The target is gamma-glutamylcyclotransferase from a sea star (Asteroidea).

Target sequence: MSFLYFAYGSNLLRERIHISNPSAVFVAAAKLNNYRLGFCIKPEWKENLTRWRGGAGTIVKSEGDSVWGVVWKLDSTDLESLDKQEGVHEGVYRRLEHLQVTAATSQSILECISYQFKDPFFVKPSPYYLKVIKMGALQNNLPEEYRRYLDSIEDNGYSGPLPVFDEIMRNVKL

Starting minibinder: QDPANLTREEVREALFEFIRENFGAEAAEYEEFFESRLGSYSRDVLILMAEILEAHRRGKVNAERAISYLRFAHISN

Backbone model:
């Protein structure tokens, strides 16, 4: 009893996912075809009172595009906690089931869950959010081309305090 | 009062005062939602909640919008 979870946002970084999901075990770097990465908030929100001070990650169907991420294995008893972390019952993210991703090294197809923002209003991410994503992409050896793509994403220039980023960095060794 | 310095209990007190002051009969529903969750919120979430409550106290965000931000302060992705 375990399930596979495809992460493409802040949970790319081991130190981040382990804060709320200490049982998460790395399985593979993987590619999701026919989706693109996006950043969003709810339509009625402003960025300045959100956890990341900017758009949170989502994936959007987009023929011909790809998203790279990490597949984590979690204990089946953690599914309810993960849904709660993503506000599934409140309609913030919806759980995608049976998502098929291609593992980088084995080329095998892995069947995963992931999370997609419902009713997104697209805005730029904060520099801090992008930093966590870029750190996770490097840590997990996502392709250089994808890492260059991540470097090309414009941020919203927020430079003030970000407690969630500070907490993550306290767990990053060295 | 710096929002970053409030304890979990101080955030709880401010939150429930805000709820009771602004939502009348509906206050009980919001109190129930947070009562089941506040104990598990990480420090960063509590700080964000304190900032939202302070923004409301200073008139920068109305009660309807503030409660929406507060309910979703914990979203992780």
């Amino acid at each position: 009893m375990s399930f596979l979870y495809f992460a493409y946002g802040s949970n790319l970084l081991r130190e981040r996912i382990h804060i709320s999901n200490p049982s998460a075990v790395f399985v593979a770097a993987a590619k999701l075809n026919n989706y693109r990465l996006g950043f969003c908030i709810k339509p009625e929100w402003k960025e300045n009172l959100t956890r990341w001070r900017g758009g949170a990650g989502t994936i959007v169907k987009s023929e011909g595009d790809s998203v790279w991420g990490v597949v984590w294995k979690l204990d089946s008893t953690d599914l309810e906690s993960l849904d709660k972390q993503e506000g599934v019952h409140e309609g913030v993210y919806r759980r995608l089931e049976h998502l098929q991703v291609t593992a980088a090294t084995s080329q095998s197809i892995l069947e995963c869950i992931s999370y997609q923002f419902k009713d997104p209003f697209f805005v730029k991410p904060s520099p801090y959010y992008l930093k966590v994503i870029k750190m996770g992409a490097l840590q997990n050896n996502l392709p250089e081309e994808y890492r260059r793509y991540l470097d090309s994403i414009e941020d919203n220039g927020y430079s003030g305090p970000l407690p969630v980023f500070d907490e993550i960095m306290r767990n990053v060794k060295l | 009062q710096d929002p970053a310095n409030l304890t979990r209990e101080e955030v709880r007190e401010a939150l429930f005062e805000f709820i009771r002051e602004n939502f009348g009969a509906e206050a009980a529903e919001y109190e129930e939602f947070f009562e089941s969750r506040l104990g598990s919120y990480s420090r960063d979430v509590l700080i964000l909640m304190a900032e939202i409550l302070e923004a409301h106290r200073r008139g920068k965000v109305n009660a309807e919008r503030a409660i929406s931000y507060l309910r979703f302060a914990h979203i992780s992705n």

All structures and binding effects here are computed predictions, not measurements.

The first variant makes L48W, E51Y and H74F in the starting design, which remains the parent until a variant improves on it. The binder's Leu48 rests against target Leu49, Thr50 and Arg51, its Glu51 pairs with target Arg53, and its His74 hydrogen-bonds to target Arg51 and Lys84. On evaluation, this binder is predicted to bind far more weakly than the parent. The aromatic rings all find contacts, but the salt bridge and both hydrogen bonds disappear, suggesting that bulk is poor compensation for polar pairing here.

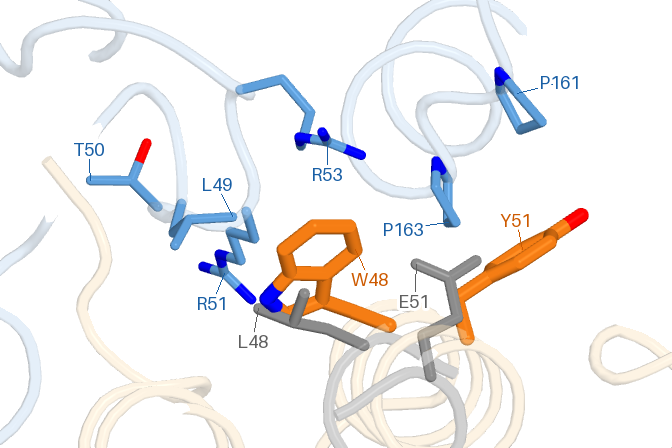
L48W and E51Y near target Leu49, Arg51, Arg53 and Pro163, with old side chains gray, new ones orange and target residues blue. Each close-up shows one of several predicted models, with close polar atoms joined by dashes; the text goes by what most predictions agree on, which may be fewer bonds.

Y69F and I75W replace binder Tyr69, which lies on target Trp45 and Leu49, and binder Ile75, which touches target Glu86, Val92 and Tyr93. Following these substitutions, predicted binding is greatly reduced. Phenylalanine lacks the tyrosine's hydrogen bond to the target Lys46 backbone, and tryptophan trades target Glu86 and Tyr93 for Trp45 and Ala56, perhaps because it is too large to sit where isoleucine does.

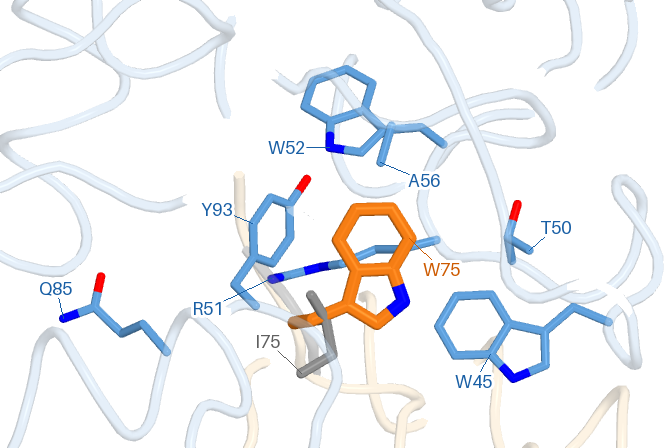
I75W among target Trp45, Arg51, Ala56 and Tyr93.

F23M changes a binder residue with no lasting target contact, while Y69L replaces the tyrosine on target Trp45 and Leu49. Against the parent, the predicted advantage goes to the variant, which becomes the new parent. Leucine keeps both hydrophobic partners, methionine makes no steady contact, and binder Arg65 and Ser68 gain contacts with target Glu44. A better fit of leucine is the likely reason, though neither substitution is tested alone.

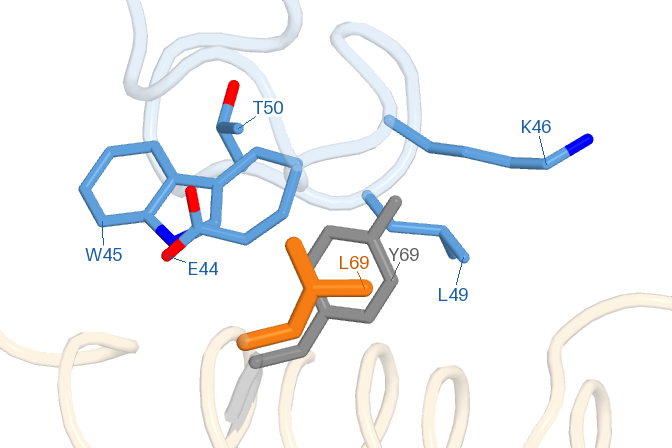
Y69L beside target Glu44, Trp45, Lys46 and Leu49.

Consider F33L, F72W and S76E. Both binder phenylalanines touch target Glu90, the latter also Lys42, Trp45 and Val92, while binder Ser76 hydrogen-bonds to target Ser10, Arg16, Arg51 and Gln85. The combination tends to worsen modelled binding. Glutamate forms salt bridges with both arginines and tryptophan keeps the old partners, but leucine loses target Glu90, and binder His74 and Asn77 shed hydrogen bonds. These losses may outweigh the new charge pairs.

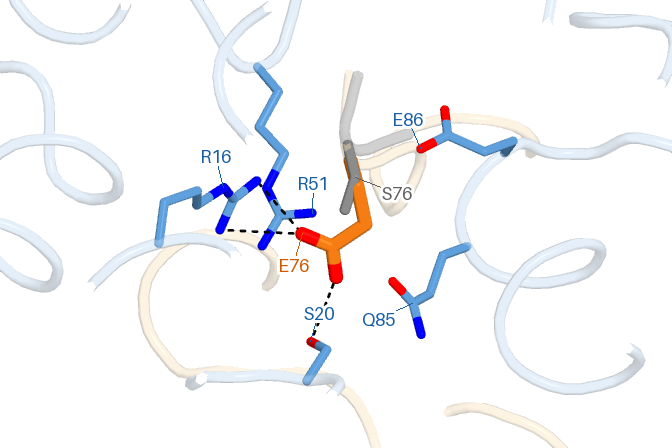
S76E near target Arg16, Ser20, Arg51 and Gln85.

L69F and S76Y replace the binder's leucine on target Trp45 and Leu49 and its serine bonded to target Arg16 and Arg51. This binder is computed to bind far more weakly than the parent. Tyrosine spreads over target Asn11, Arg16, Ser20 and Gln85. Phenylalanine adds target Lys46, but binder Arg65 and Ser68 lose contacts with target Glu44, so the ring may displace its own helix.

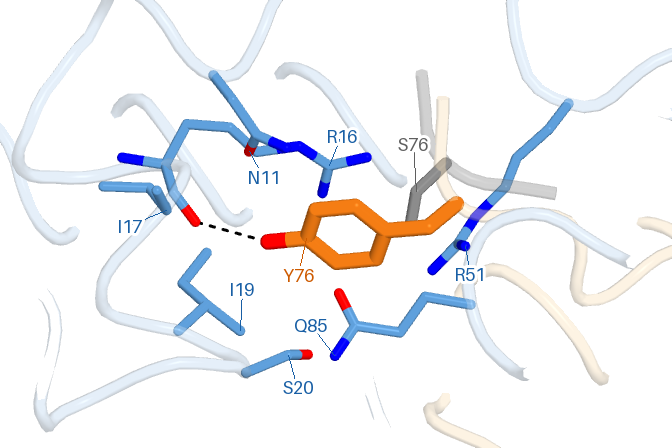
S76Y beside target Asn11, Arg16, Ser20 and Gln85.

S76Y replaces the same serine again, now with A55V and R65H. Binder Ala55 grazes target Leu49, and binder Arg65 holds target Glu44. After these substitutions, predicted binding is essentially unaltered, and the parent stays. Valine settles on target Leu49, histidine nearly lets go of target Glu44, and tyrosine sits much as before. Its apparent tolerance points to L69F as the likelier problem in the previous variant.

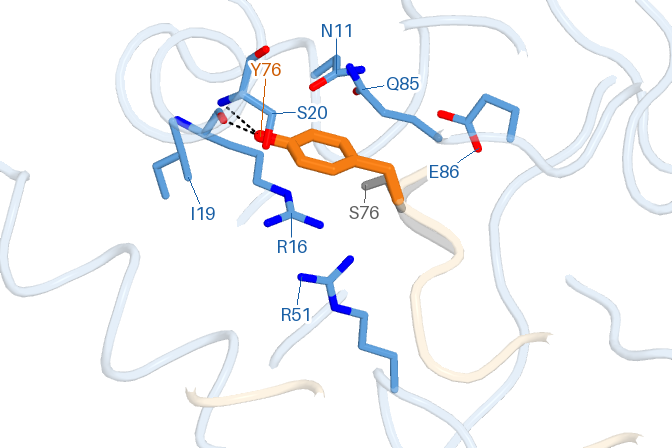
S76Y with target Asn11, Arg16, Ser20, Arg51 and Gln85.

E51K, L69P and F72W alter the binder's salt bridge to target Arg53 and two of its contacts with target Trp45. Against the parent, the prediction is a large advantage to the parent. Lysine puts a positive charge beside target Arg53, proline loses target Leu49, and tryptophan loses target Lys42. Charge repulsion and a proline within a helix are both plausible costs.

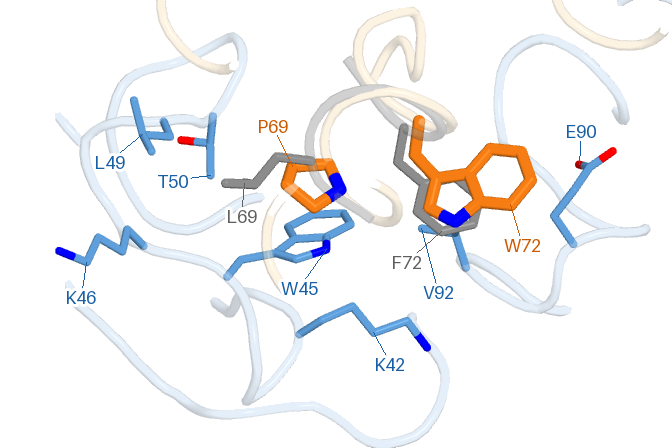
F72W and L69P near target Lys42, Trp45, Leu49 and Glu90.

Take S68R and L69Q, where the binder's serine hydrogen-bonds to target Glu44 and Trp45 and its leucine covers target Trp45 and Leu49. The pair tends to worsen predicted binding. Arginine hardly reaches either partner, while glutamine bonds to the target backbone but gives up packing against target Leu49. This patch probably prefers nonpolar cover, and the lost serine bonds may matter too.

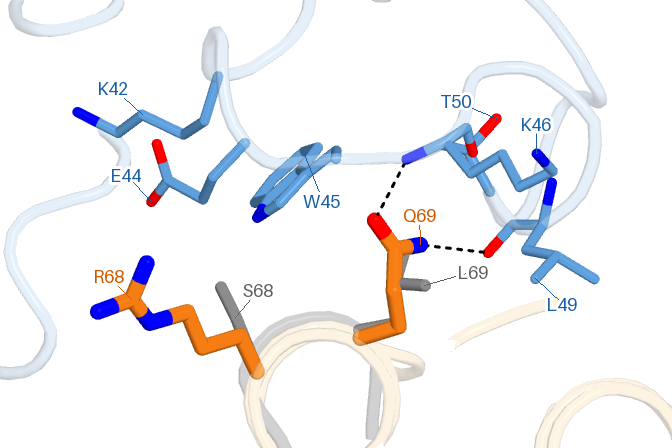
L69Q and S68R beside target Glu44, Trp45, Lys46 and Leu49.

R65Q, F72H and I75V come together. The binder's Arg65 touches target Glu44, its Phe72 target Lys42, Trp45, Glu90 and Val92, and its Ile75 target Glu86, Val92 and Tyr93. On evaluation, this binder is predicted to bind more strongly than the parent, and all three substitutions carry forward. Histidine keeps the ring contacts and adds a hydrogen bond to the target Glu90 backbone, while glutamine retains one to the target Glu44 backbone. Valine keeps its neighbours, and its backbone bonds to target Arg51. Added polar bonding with little loss of packing may explain the joint gain.

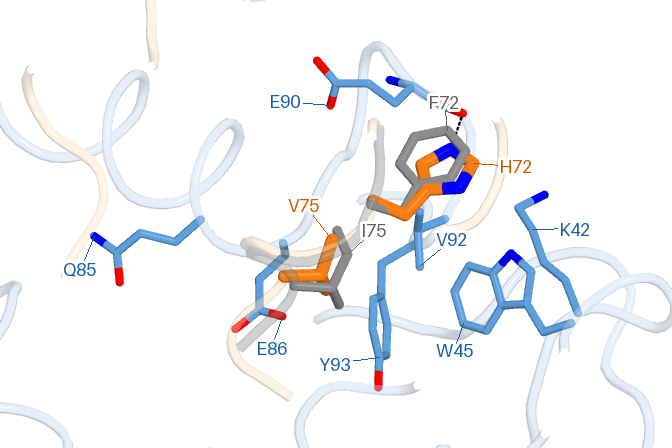
I75V and F72H among target Trp45, Glu86, Glu90, Val92 and Tyr93.

S42P and H56F replace binder Ser42, hydrogen-bonded to target Arg51, and binder His56, which has no stable target contact. Following this pair, modelled binding is about unchanged, so neither is kept. Proline only brushes target Arg51, and phenylalanine finds no steady partner. New packing of binder Val45 and Ser76 against that arginine may offset the lost bonding.

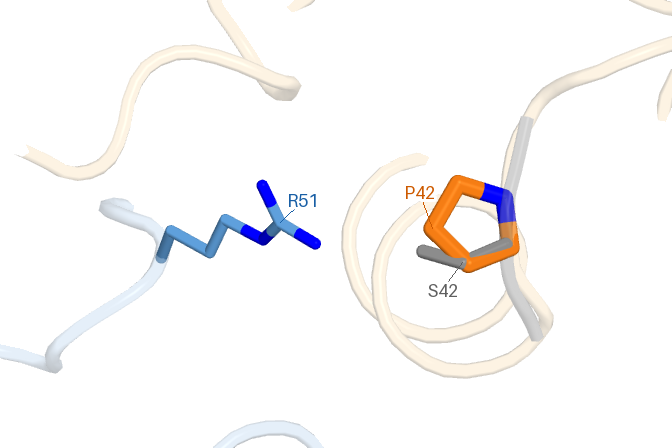
S42P beside target Arg51.

E51D, S68L and L69I change the binder's salt bridge to target Arg53, its hydrogen bonds to target Glu44 and Trp45, and its cover of target Trp45 and Leu49. Variant against parent, the computed advantage lies with the parent. Aspartate preserves the bridge, but the serine's bonds vanish and isoleucine misses target Leu49. Branching close to the backbone may be the wrong shape for spanning this patch.

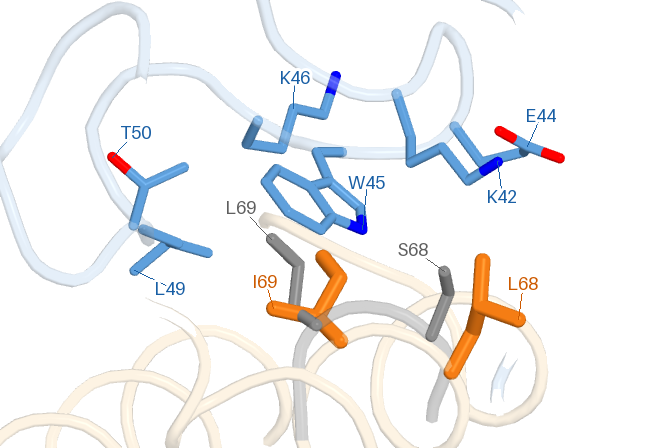
L69I and S68L near target Glu44, Trp45 and Leu49.

Consider F33H and K60Q, at a binder ring touching target Glu90 and a binder lysine whose backbone bonds to target Lys46. They tend to leave predicted binding alone and are not adopted. Histidine keeps the ring's contact, while glutamine only skims target Lys46, suggesting that this backbone bond contributes little.

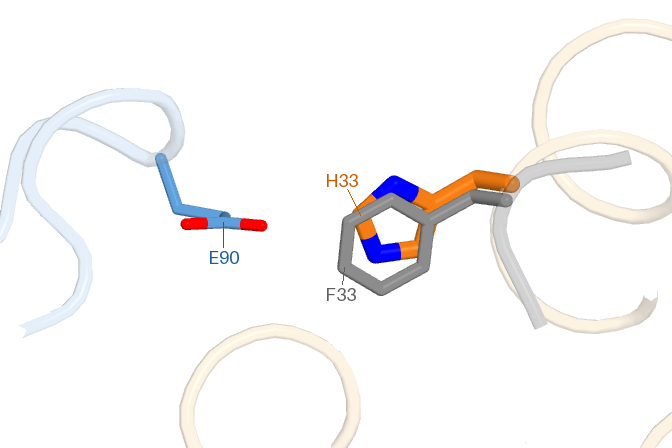
F33H beside target Glu90.

L48Y and H72Q replace binder Leu48, on target Leu49, Thr50 and Arg51, and binder His72, on target Lys42, Trp45, Glu90 and Val92. This binder is expected to bind far more weakly than the parent. Tyrosine adds hydrogen bonds to the target backbone, but binder Ser42 and Ile52 lose contacts, as they do in the L48W variant, hinting at crowding. Glutamine's loss of target Lys42 and of the bond to target Glu90 may also count.

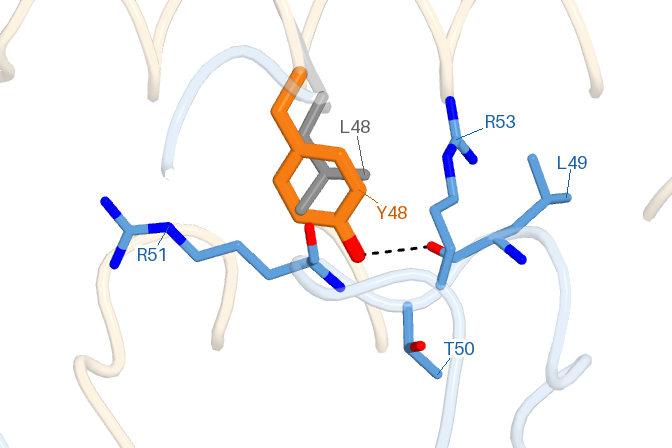
L48Y against target Leu49, Thr50, Arg51 and Arg53.

E17R and A28G fall away from the interface, while N77H changes the binder's terminal residue, nestled among target Ser10, Trp52, Ala56, Glu86, Tyr93 and Tyr129. After these substitutions, computed binding is much the same, and the parent stands. Histidine's side chain hydrogen-bonds to target Tyr8 and Glu86, but binder Val75 and Ser76 lose backbone bonds, apparently an even trade.

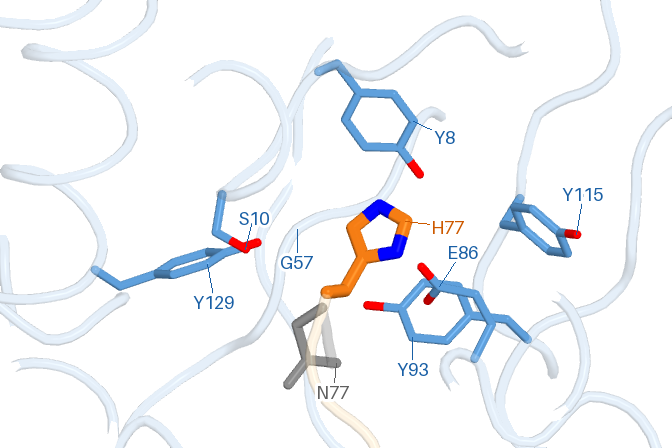
N77H among target Tyr8, Ser10, Glu86, Tyr93 and Tyr129.

V61T and S68L replace binder Val61, against target Lys46, and binder Ser68, bonded to target Glu44 and Trp45. The predicted comparison is a tie, leaving the parent in place. Threonine makes only glancing contacts, and leucine leans on target Glu44. The serine's bonds therefore seem dispensable, which shifts suspicion for the earlier S68L variant toward L69I or E51D.

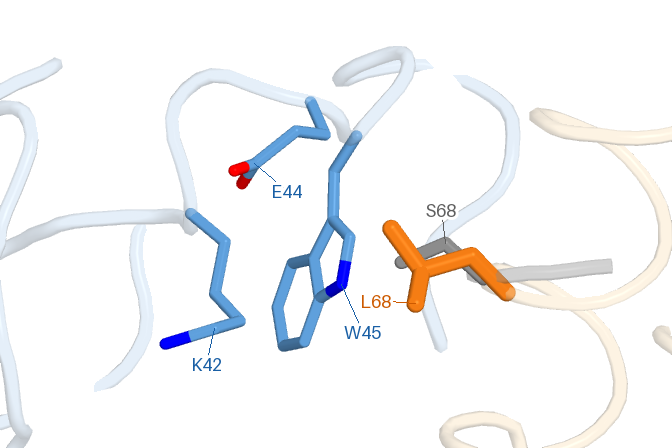
S68L near target Lys42, Glu44 and Trp45.

Take D44L and L69V. Binder Asp44 pairs with target Arg51 and touches target Pro163 and Val164, while binder Leu69 spans target Trp45 and Leu49. The pair is predicted to worsen binding greatly. Valine keeps both partners, but the new leucine lies on target Val164 and Glu167 with no salt bridge, and binder Ser42 and Leu48 lose contacts. The aspartate plausibly anchors this region.

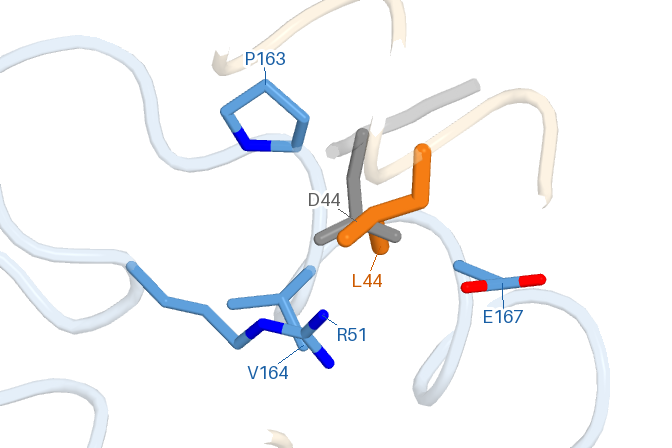
D44L near target Arg51, Pro163, Val164 and Glu167.

L69T and V75L replace the binder's leucine on target Trp45 and Leu49 and its valine on target Glu86, Val92 and Tyr93. On evaluation, this binder is predicted to bind far more weakly than the parent. Threonine loses target Trp45, and the new leucine reaches that tryptophan while leaving target Tyr93. Poorer shape matching at either site could be responsible.

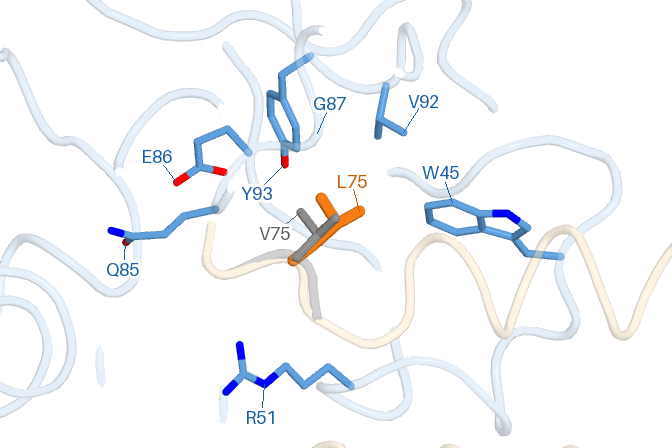
V75L among target Trp45, Glu86, Val92 and Tyr93.

The best design carries F23M, R65Q, Y69L, F72H and I75V. It is predicted to bind far better than the starting design, with a confidently modelled interface.

Final sequence: QDPANLTREEVREALFEFIRENMGAEAAEYEEFFESRLGSYSRDVLILMAEILEAHRRGKVNAEQAISLLRHAHVSN

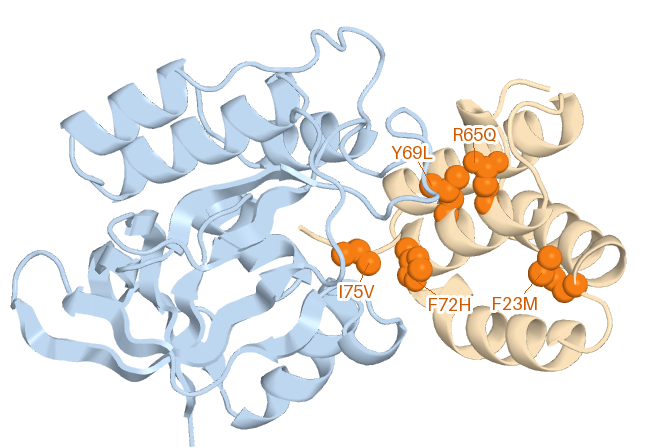
The whole final complex, with the target pale blue, the binder pale orange and side chains that differ from the start as orange spheres.

Because every variant combines substitutions, preferences at single positions are inferences. The predictions favor moderately sized nonpolar side chains on the binder: Leu69 across target Trp45 and Leu49, Leu48 on the target loop from Leu49 to Arg51, and Val75 against target Glu86, Val92 and Tyr93. They also favor acids at binder positions 44 and 51, facing target Arg51 and Arg53, and a histidine at 72 that both packs and hydrogen-bonds. The binder's tail, from 74 to 77, supplies a hydrogen-bond network, with some room for other side chains at 76 and 77.

Binder positions 33, 42, 60, 61 and 68 also appear to tolerate some change. The predictions argue against large aromatics at 48 or 75, tryptophan at 72, removing either acid, and replacing Leu69 with an aromatic, polar or beta-branched residue or proline. Extra contacts seem to offer little when they displace those of neighbouring residues.